# Recognition of a ferric uptake regulator by a nanobody

The surface covered by this nanobody spanned a helix and the neighbouring strands of a ferric uptake regulator family protein from Bacillota. It presented exposed tyrosines among lysines and arginines.

Target sequence: MATYKTMQRTSILSFLETNIGKAFTVKEIIKGIRSDSAVSCSPSESTVYRIMSDLVKNGIVRRKINQNREYQYRLSNEKTDSISVRCRICGAVQHIDEKVCCEIIDELKKNVSIETDGDIEIIGICDKCK

Starting nanobody: QVQLVESGGGSVQAGGSLRLSCAASGVTSSFDIMGWFRQAPGKQREFVAAIDSVLNETYYADSVKGRFTITRDNAKNTMYLQMDSLKPEDTAVYYCNAEAFVGSWHEKDYWGQGTQVTVSS

Here is the predicted structure of the unmutated complex.
């Protein structure tokens, strides 16, 4: 039997699934649910925070901090989440596109006999820090 | 090495109180988010409470709001969960959790081993 919390969780996941590859703030998620459903009430920001905390800890969703000190959330993607690039000067991090991640991982598998079970981090210097 | 160690769990009668502690060691920087999750037998782990230093907010699950209070003692690098008016449905293993962001996306999650809380009728 679905509970009210379970229905809100399902609505949030459906919104994120429809928008794979995009990251959204809590306010954007609430707006997206409201515009996309006949649901009689949308979740509060506090409710979204709690639901997203569960999803983040279960590895279903990833969370980042934007420049406005707001969290943004997207569905986890093992391929795009497996490779990131970090600036060694300012610490800025970029995640690589899924197709590029797959190509890099495939080439590594051809040339390395060691199976990795973690994320790959590439260290460089971003354009701002040149 | 970062270690989170919970303490303060135990058995208590319904209506009673317990105070959980989570001591962090091996850290050179503070955590951005610290919180508590719990897991009852046969259920998924669920959010209980969090202190979020990024947002400067505290959060509580609806089921515990008004009964549980999360606090943090920065001098002792310790987080507490005061649990009042305990109910049998609060029976679970309680896990301490901490997050630190590295850049915008990388999160390091640290978990304690869990502490059992049992509330009898």
């Amino acid at each position: 039997m679905a509970t009210y919390k379970t229905m809100q969780r399902t609505s949030i996941l459906s919104f994120l699934e429809t928008n794979i590859g995009k990251a959204f703030t809590v306010k954007e998620i609430i707006k997206g649910i409201r515009s996309d459903s006949a649901v009689s009430c949308s979740p509060s920001e506090s409710t979204v925070y709690r639901i997203m905390s569960d999803l983040v800890k279960n590895g279903i969703v990833r969370r980042k901090i934007n420049q406005n000190r707001e969290y943004q959330y997207r569905l986890s993607n093992e391929k795009t989440d497996s490779i990131s690039v970090r600036c060694r000067i300012c610490g800025a991090v970029q995640h690589i596109d899924e197709k590029v991640c797959c190509e890099i991982i495939d080439e590594l598998k051809k040339n390395v006999s060691i199976e990795t079970d973690g994320d790959i981090e590439i260290i460089g210097i971003c354009d701002k820090c040149k | 090495q970062v270690q989170l160690v919970e303490s303060g769990g135990g058995s208590v009668q319904a209506g009673g109180s317990l105070r959980l502690s989570c001591a962090a060691s091996g850290v050179t920087s503070s955590f951005d988010i610290m919180g508590w999750f719990r897991q009852a037998p046969g259920k998924q782990r669920e959010f209980v409470a969090a202190i979020d230093s990024v947002l400067n907010e505290t959060y509580y699950a609806d089921s515990v709001k008004g009964r549980f209070t999360i606090t943090r003692d920065n001098a002792k690098n310790t987080m507490y969960l005061q649990m009042d008016s305990l109910k049998p449905e609060d029976t679970a293993v309680y896990y301490c959790n901490a997050e630190a962001f590295v850049g915008s996306w990388h999160e390091k999650d640290y978990w304690g081993q869990g502490t059992q809380v049992t509330v009898s009728s």

All structures and binding changes described here were computed, and none was measured. Numbering is sequential along each chain and follows no antibody scheme. Every edit was made in the binder, and each mutant was compared with the parent sequence, the best design up to that point.

## 1. I33L+F101L

The thing to know about I33L+F101L is that it greatly weakened the predicted interaction. In the parent sequence, I33 of CDR1 lay against target Y71, while F101 of CDR3 met target R63, I65 and Y71. The mutant could not be placed reliably. Leucine may have covered this patch less well than a flat ring, though neither edit was tested alone.

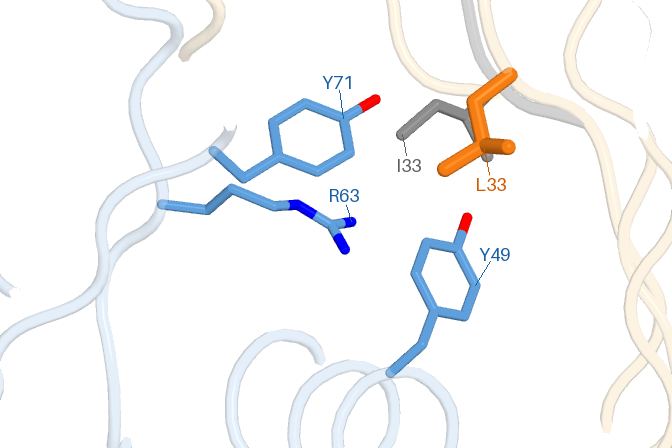
I33L overlaid on the parent pose near target Y49, R63 and Y71, with the old side chain gray, the new one orange and target residues blue. These views use one predicted model apiece and draw its polar contacts as dashes; the text goes by what most predictions agree on, which may be fewer bonds.

## 2. S53T+N97H

S53T+N97H sharply weakened predicted binding. Binder S53 in CDR2 had only grazed target R69, whereas N97 in CDR3 had hydrogen-bonded to target K57. No dependable complex emerged. A bulkier histidine may have spoiled the approach to the lysine, but the threonine could also have contributed.

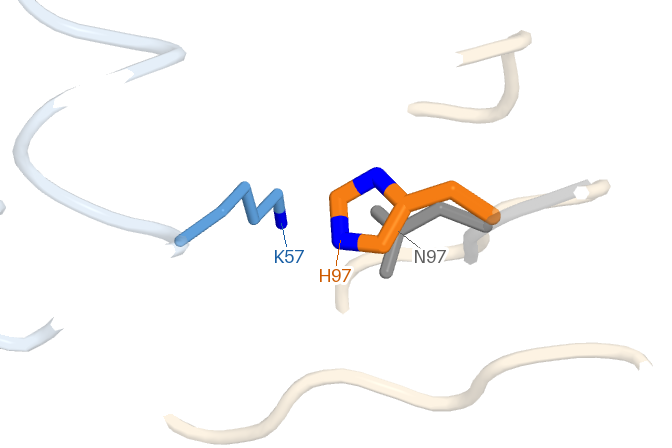
N97H overlaid on the parent pose beside target K57.

## 3. S104E+D109T

Here is what S104E+D109T did to this binder: it left predicted affinity about the same. Within CDR3, position 104 exchanged a backbone hydrogen bond with target I65 for packing and a salt bridge with target K64, while position 109 lost its salt bridge to target K57. Binder W105 also gained contact with target A23. Gains and losses plausibly cancelled, and the parent sequence was retained.

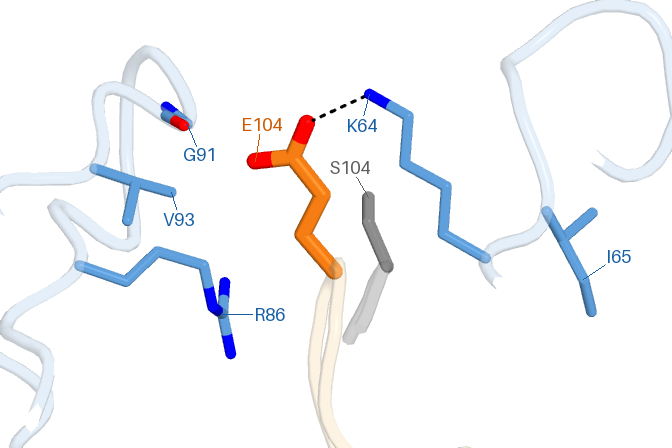
S104E among target K64, I65, R86, G91 and V93.

## 4. V54D+Y59L

When V54D+Y59L was introduced, modelled binding became far weaker. In CDR2, V54 had rested on target I65 and Y71, and Y59 on target S46 and Y49. The mutant's position was uncertain. Placing a charge against nonpolar groups and removing an aromatic ring were both plausible costs.

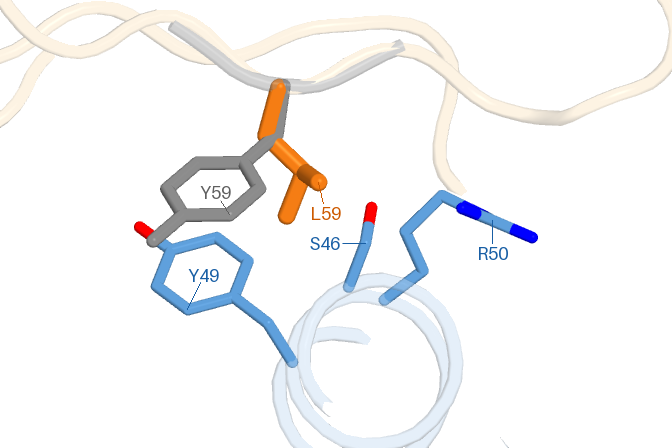
Y59L overlaid on the parent pose near target S46, Y49 and R50.

## 5. A100E+H106S

The main finding for A100E+H106S was a stronger predicted interaction. Position 100 in CDR3 made no persistent target contact before or after. Binder H106 had brushed target R62, S84, D119 and E121, and the smaller serine merely brushed target R63. These contacts did not explain the gain, although added negative charge may have suited the basic surface. Both edits entered the parent sequence.

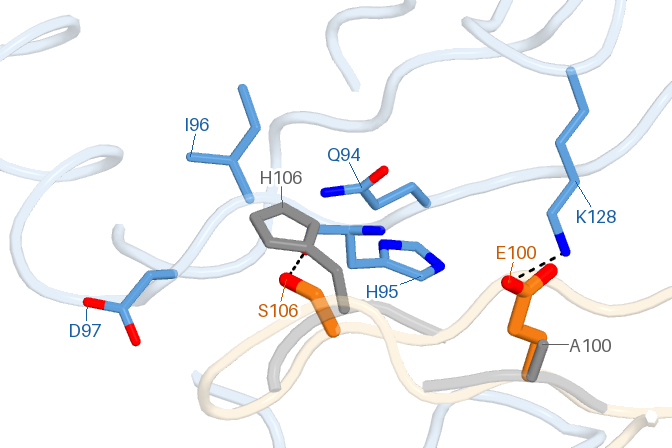
H106S and A100E near target Q94, H95, D97 and K128, with the earlier binder overlaid on the mutant pose.

## 6. W105Y+Y110M

W105Y+Y110M severely weakened predicted binding. W105 in CDR3 had nestled against target A23, R62, R63, K64, Q72, Y73 and R74, while binder Y110 had no lasting partner. The mutant found no convincing placement. The tryptophan edit was the likelier cause, since tyrosine offers less surface than an indole ring.

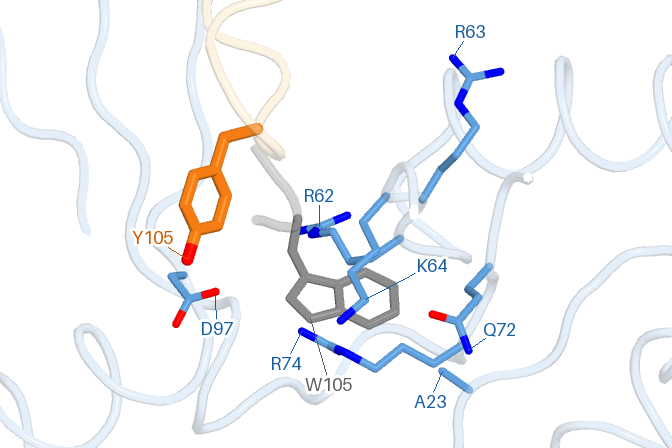
W105Y overlaid on the parent pose near target A23, R62, K64 and R74.

## 7. D52P+D109N

The effect of D52P+D109N was a steep fall in predicted affinity. D52 in CDR2 had hydrogen-bonded to target Y49 and Y71, and binder D109 had paired with target K57. The new complex was unresolved. Proline cannot accept side-chain hydrogen bonds and restricts the backbone, while asparagine lacks aspartate's charge, so either edit could have hurt.

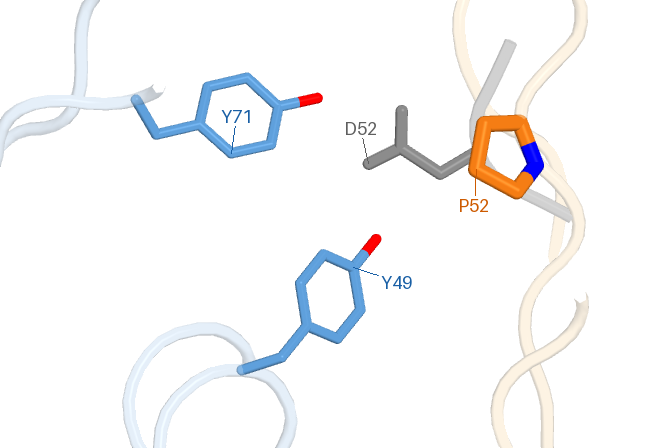
D52P overlaid on the parent pose beside target Y49 and Y71.

## 8. W105G+S106Y

With W105G+S106Y in the binder, binding was expected to weaken greatly. Glycine removed the indole that had spread across the target strands, and tyrosine added bulk where serine had scarcely reached target R63. No reliable arrangement was found, suggesting that a ring next door could not replace W105.

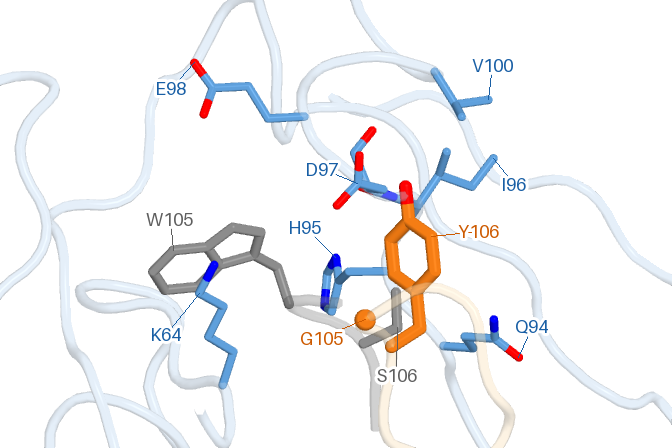
W105G and S106Y overlaid on the parent pose near target K64, Q94, H95 and D97.

## 9. I33L+F101R

What mattered about I33L+F101R was its much weaker predicted interaction. Binder I33 by now only skimmed target Y49, R63 and Y71, but F101 still pressed against target R63, I65 and Y71. The mutant's placement was doubtful. Arginine may have been repelled by R63, although I33L, shared with the first mutant, could have contributed to both losses.

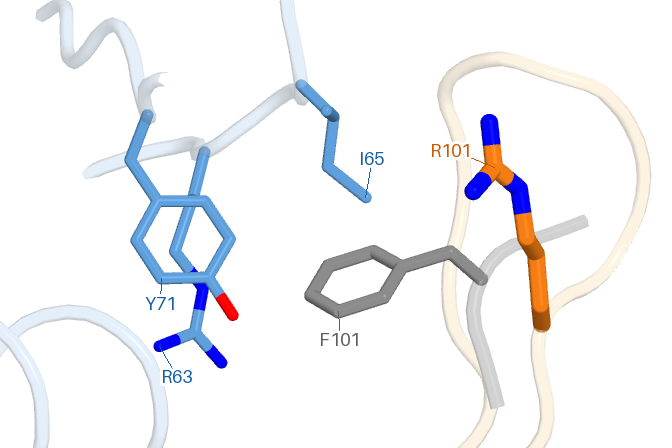
F101R overlaid on the parent pose beside target R63, I65 and Y71.

## 10. S104R+K108R

S104R+K108R greatly weakened computed binding. Binder S104 had lightly touched target K64, and arginine made only glancing contact with K64 and I65. Position 108 had no steady partner in either form, while binder F101 lost its packing against target R63. These modest changes hardly explained so large a drop, though positive charge near K64 may have been unfavorable.

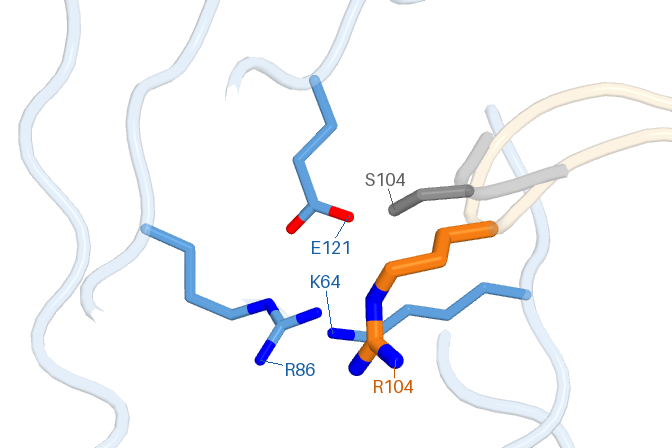
S104R near target K64, R86 and E121, with the earlier binder overlaid on the mutant pose.

## 11. E99Y+D109G

Here is what E99Y+D109G did: it lowered predicted affinity drastically. E99 in CDR3 had formed salt bridges with target K57 and R63, and binder D109 with K57. With these carboxylates gone, the model gave no trustworthy complex. The third mutant had tolerated losing D109, which pointed toward E99, although S104E may have compensated there.

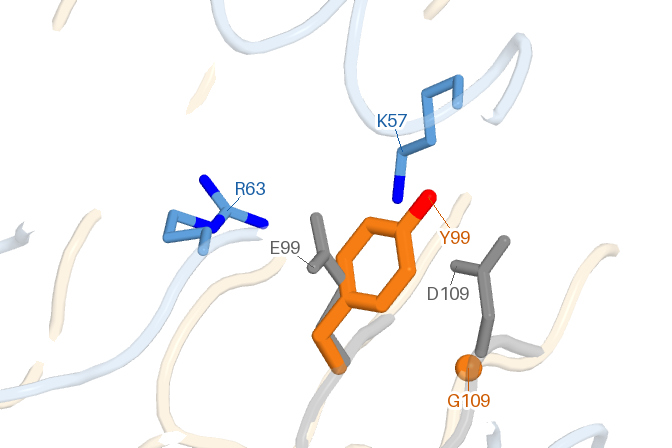
E99Y and D109G overlaid on the parent pose beside target K57 and R63.

## 12. Y59F+V102N

When Y59F+V102N was introduced, predicted binding fell steeply. Binder Y59 had leaned on target S46 and Y49, while V102 in CDR3 had no stable contact. The mutant could not be positioned with confidence, and the old contacts offered little explanation. The tyrosine hydroxyl may have mattered, or asparagine may have altered the shape of CDR3.

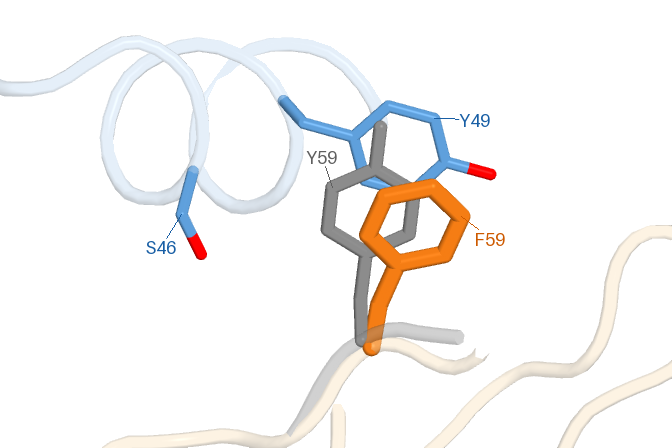
Y59F overlaid on the parent pose beside target S46 and Y49.

## 13. S104G+E107D

The thing to know about S104G+E107D is that it strengthened the predicted interaction. Binder S104 had grazed target K64, and glycine lightly touched R63, K64 and D97. Position 107 traded a salt bridge with target R63 for a backbone-to-backbone hydrogen bond with target H95. Framework R45 also gained a hydrogen bond to the backbone of target K57. Flexible glycine and the shorter acid may together have let CDR3 settle differently. Both edits were carried forward.

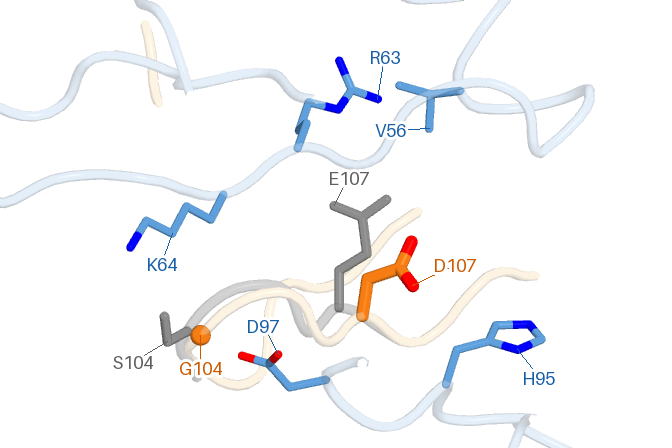
E107D and S104G among target V56, R63, K64, H95 and D97.

## 14. F101K+G104R

F101K+G104R weakened modelled binding by a wide margin. The edits removed the ring lying on target R63, I65 and Y71 and put a long side chain where glycine had skirted R63 and K64. No credible complex resulted. Lost packing and repulsion from these basic residues were both reasonable explanations.

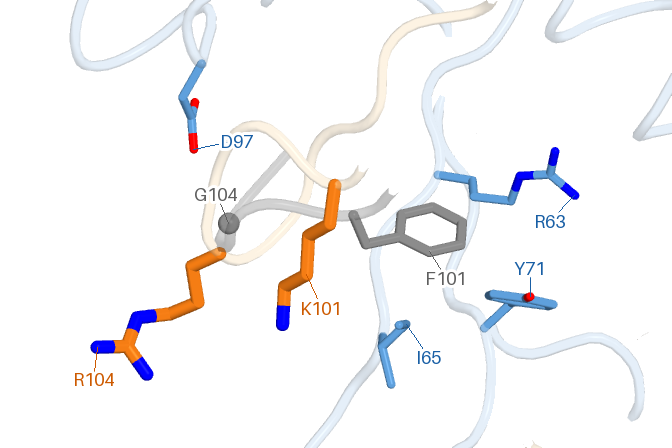
F101K and G104R overlaid on the parent pose near target R63, I65, Y71 and D97.

## 15. Y59M+Y110M

The effect of Y59M+Y110M was a large drop in predicted affinity. Binder M59 kept contact with target Y49 but lost S46. Binder Y110 had come to rest on target A92, whereas methionine only brushed target C90. The hydrogen bond from binder R45 to target K57 also disappeared. Flexible methionine apparently substituted poorly for tyrosine at one or both sites.

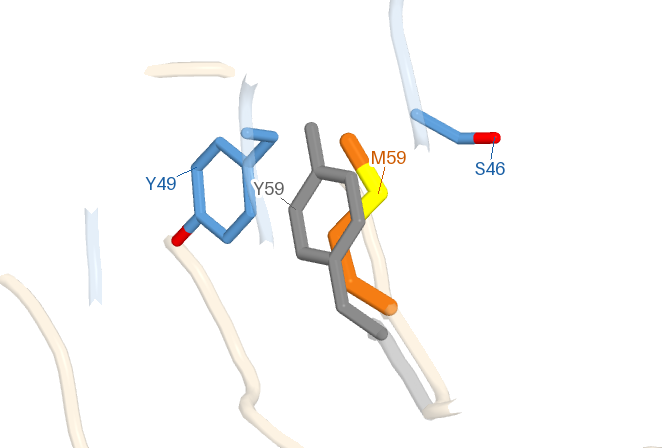
Y59M beside target S46 and Y49.

## 16. G104P+W105G

Once G104P+W105G was introduced, binding was predicted to be far weaker. Proline stiffened the loop near target K64, and glycine removed the tryptophan's broad contact with the target strands. The binding geometry was left undetermined, as with the other W105 replacements, which suggested a need for the indole.

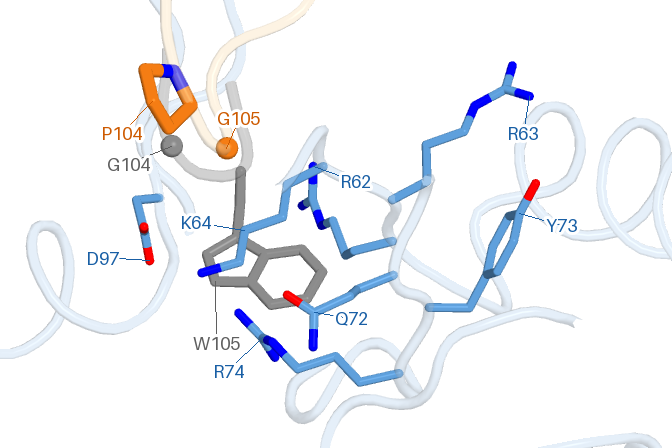
W105G and G104P overlaid on the parent pose near target R62, K64, Q72 and R74.

## The resulting design and what the target favored

The best design was mutant 13, which carried A100E+S104G+H106S+E107D relative to the start and was predicted to bind far better than the starting nanobody.

Final sequence: QVQLVESGGGSVQAGGSLRLSCAASGVTSSFDIMGWFRQAPGKQREFVAAIDSVLNETYYADSVKGRFTITRDNAKNTMYLQMDSLKPEDTAVYYCNAEEFVGGWSDKDYWGQGTQVTVSS

Its interface was modelled with moderate confidence. In this complex binder E100 formed a salt bridge with target K128, and binder S106 hydrogen-bonded to the backbone of target H95. Neither contact had been established when those edits first appeared.

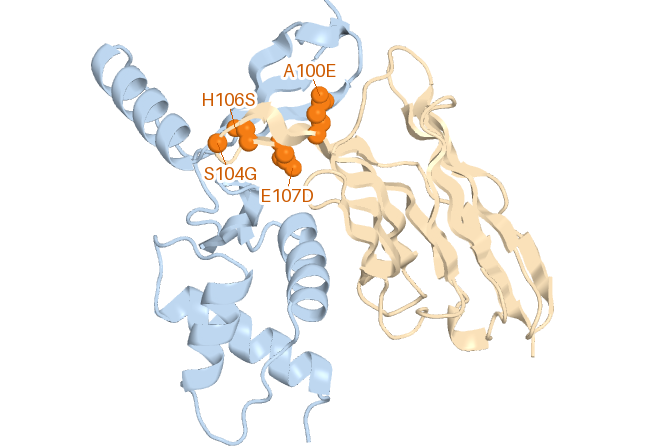
The whole final complex, with the target pale blue, the binder pale orange and side chains differing from the start as orange spheres.

The predictions favored large aromatic side chains on the target strands, with binder F101 against R63, I65 and Y71, and binder W105 across R62 to K64 and Q72 to R74. Around target Y49 and Y71, they favored keeping the binder's hydrogen-bonding D52, nonpolar V54 and tyrosine at 59. Target K57 was met by the binder's compact, polar N97 and acidic E99 and D109, the last replaceable in one pairing. Framework F37, F47 and W111 covered the target helix, and binder D62 paired with target R50, but these went untested.

Predicted gains came within CDR3, from acids at 100 and 107 combined with small residues at 104 and 106. The predictions disfavored replacing the contacting aromatics, adding positive charge at 101 or 104, placing an acid at 54, and introducing proline at 52 or 104. Because every mutant carried paired edits, each single-position preference remained an inference.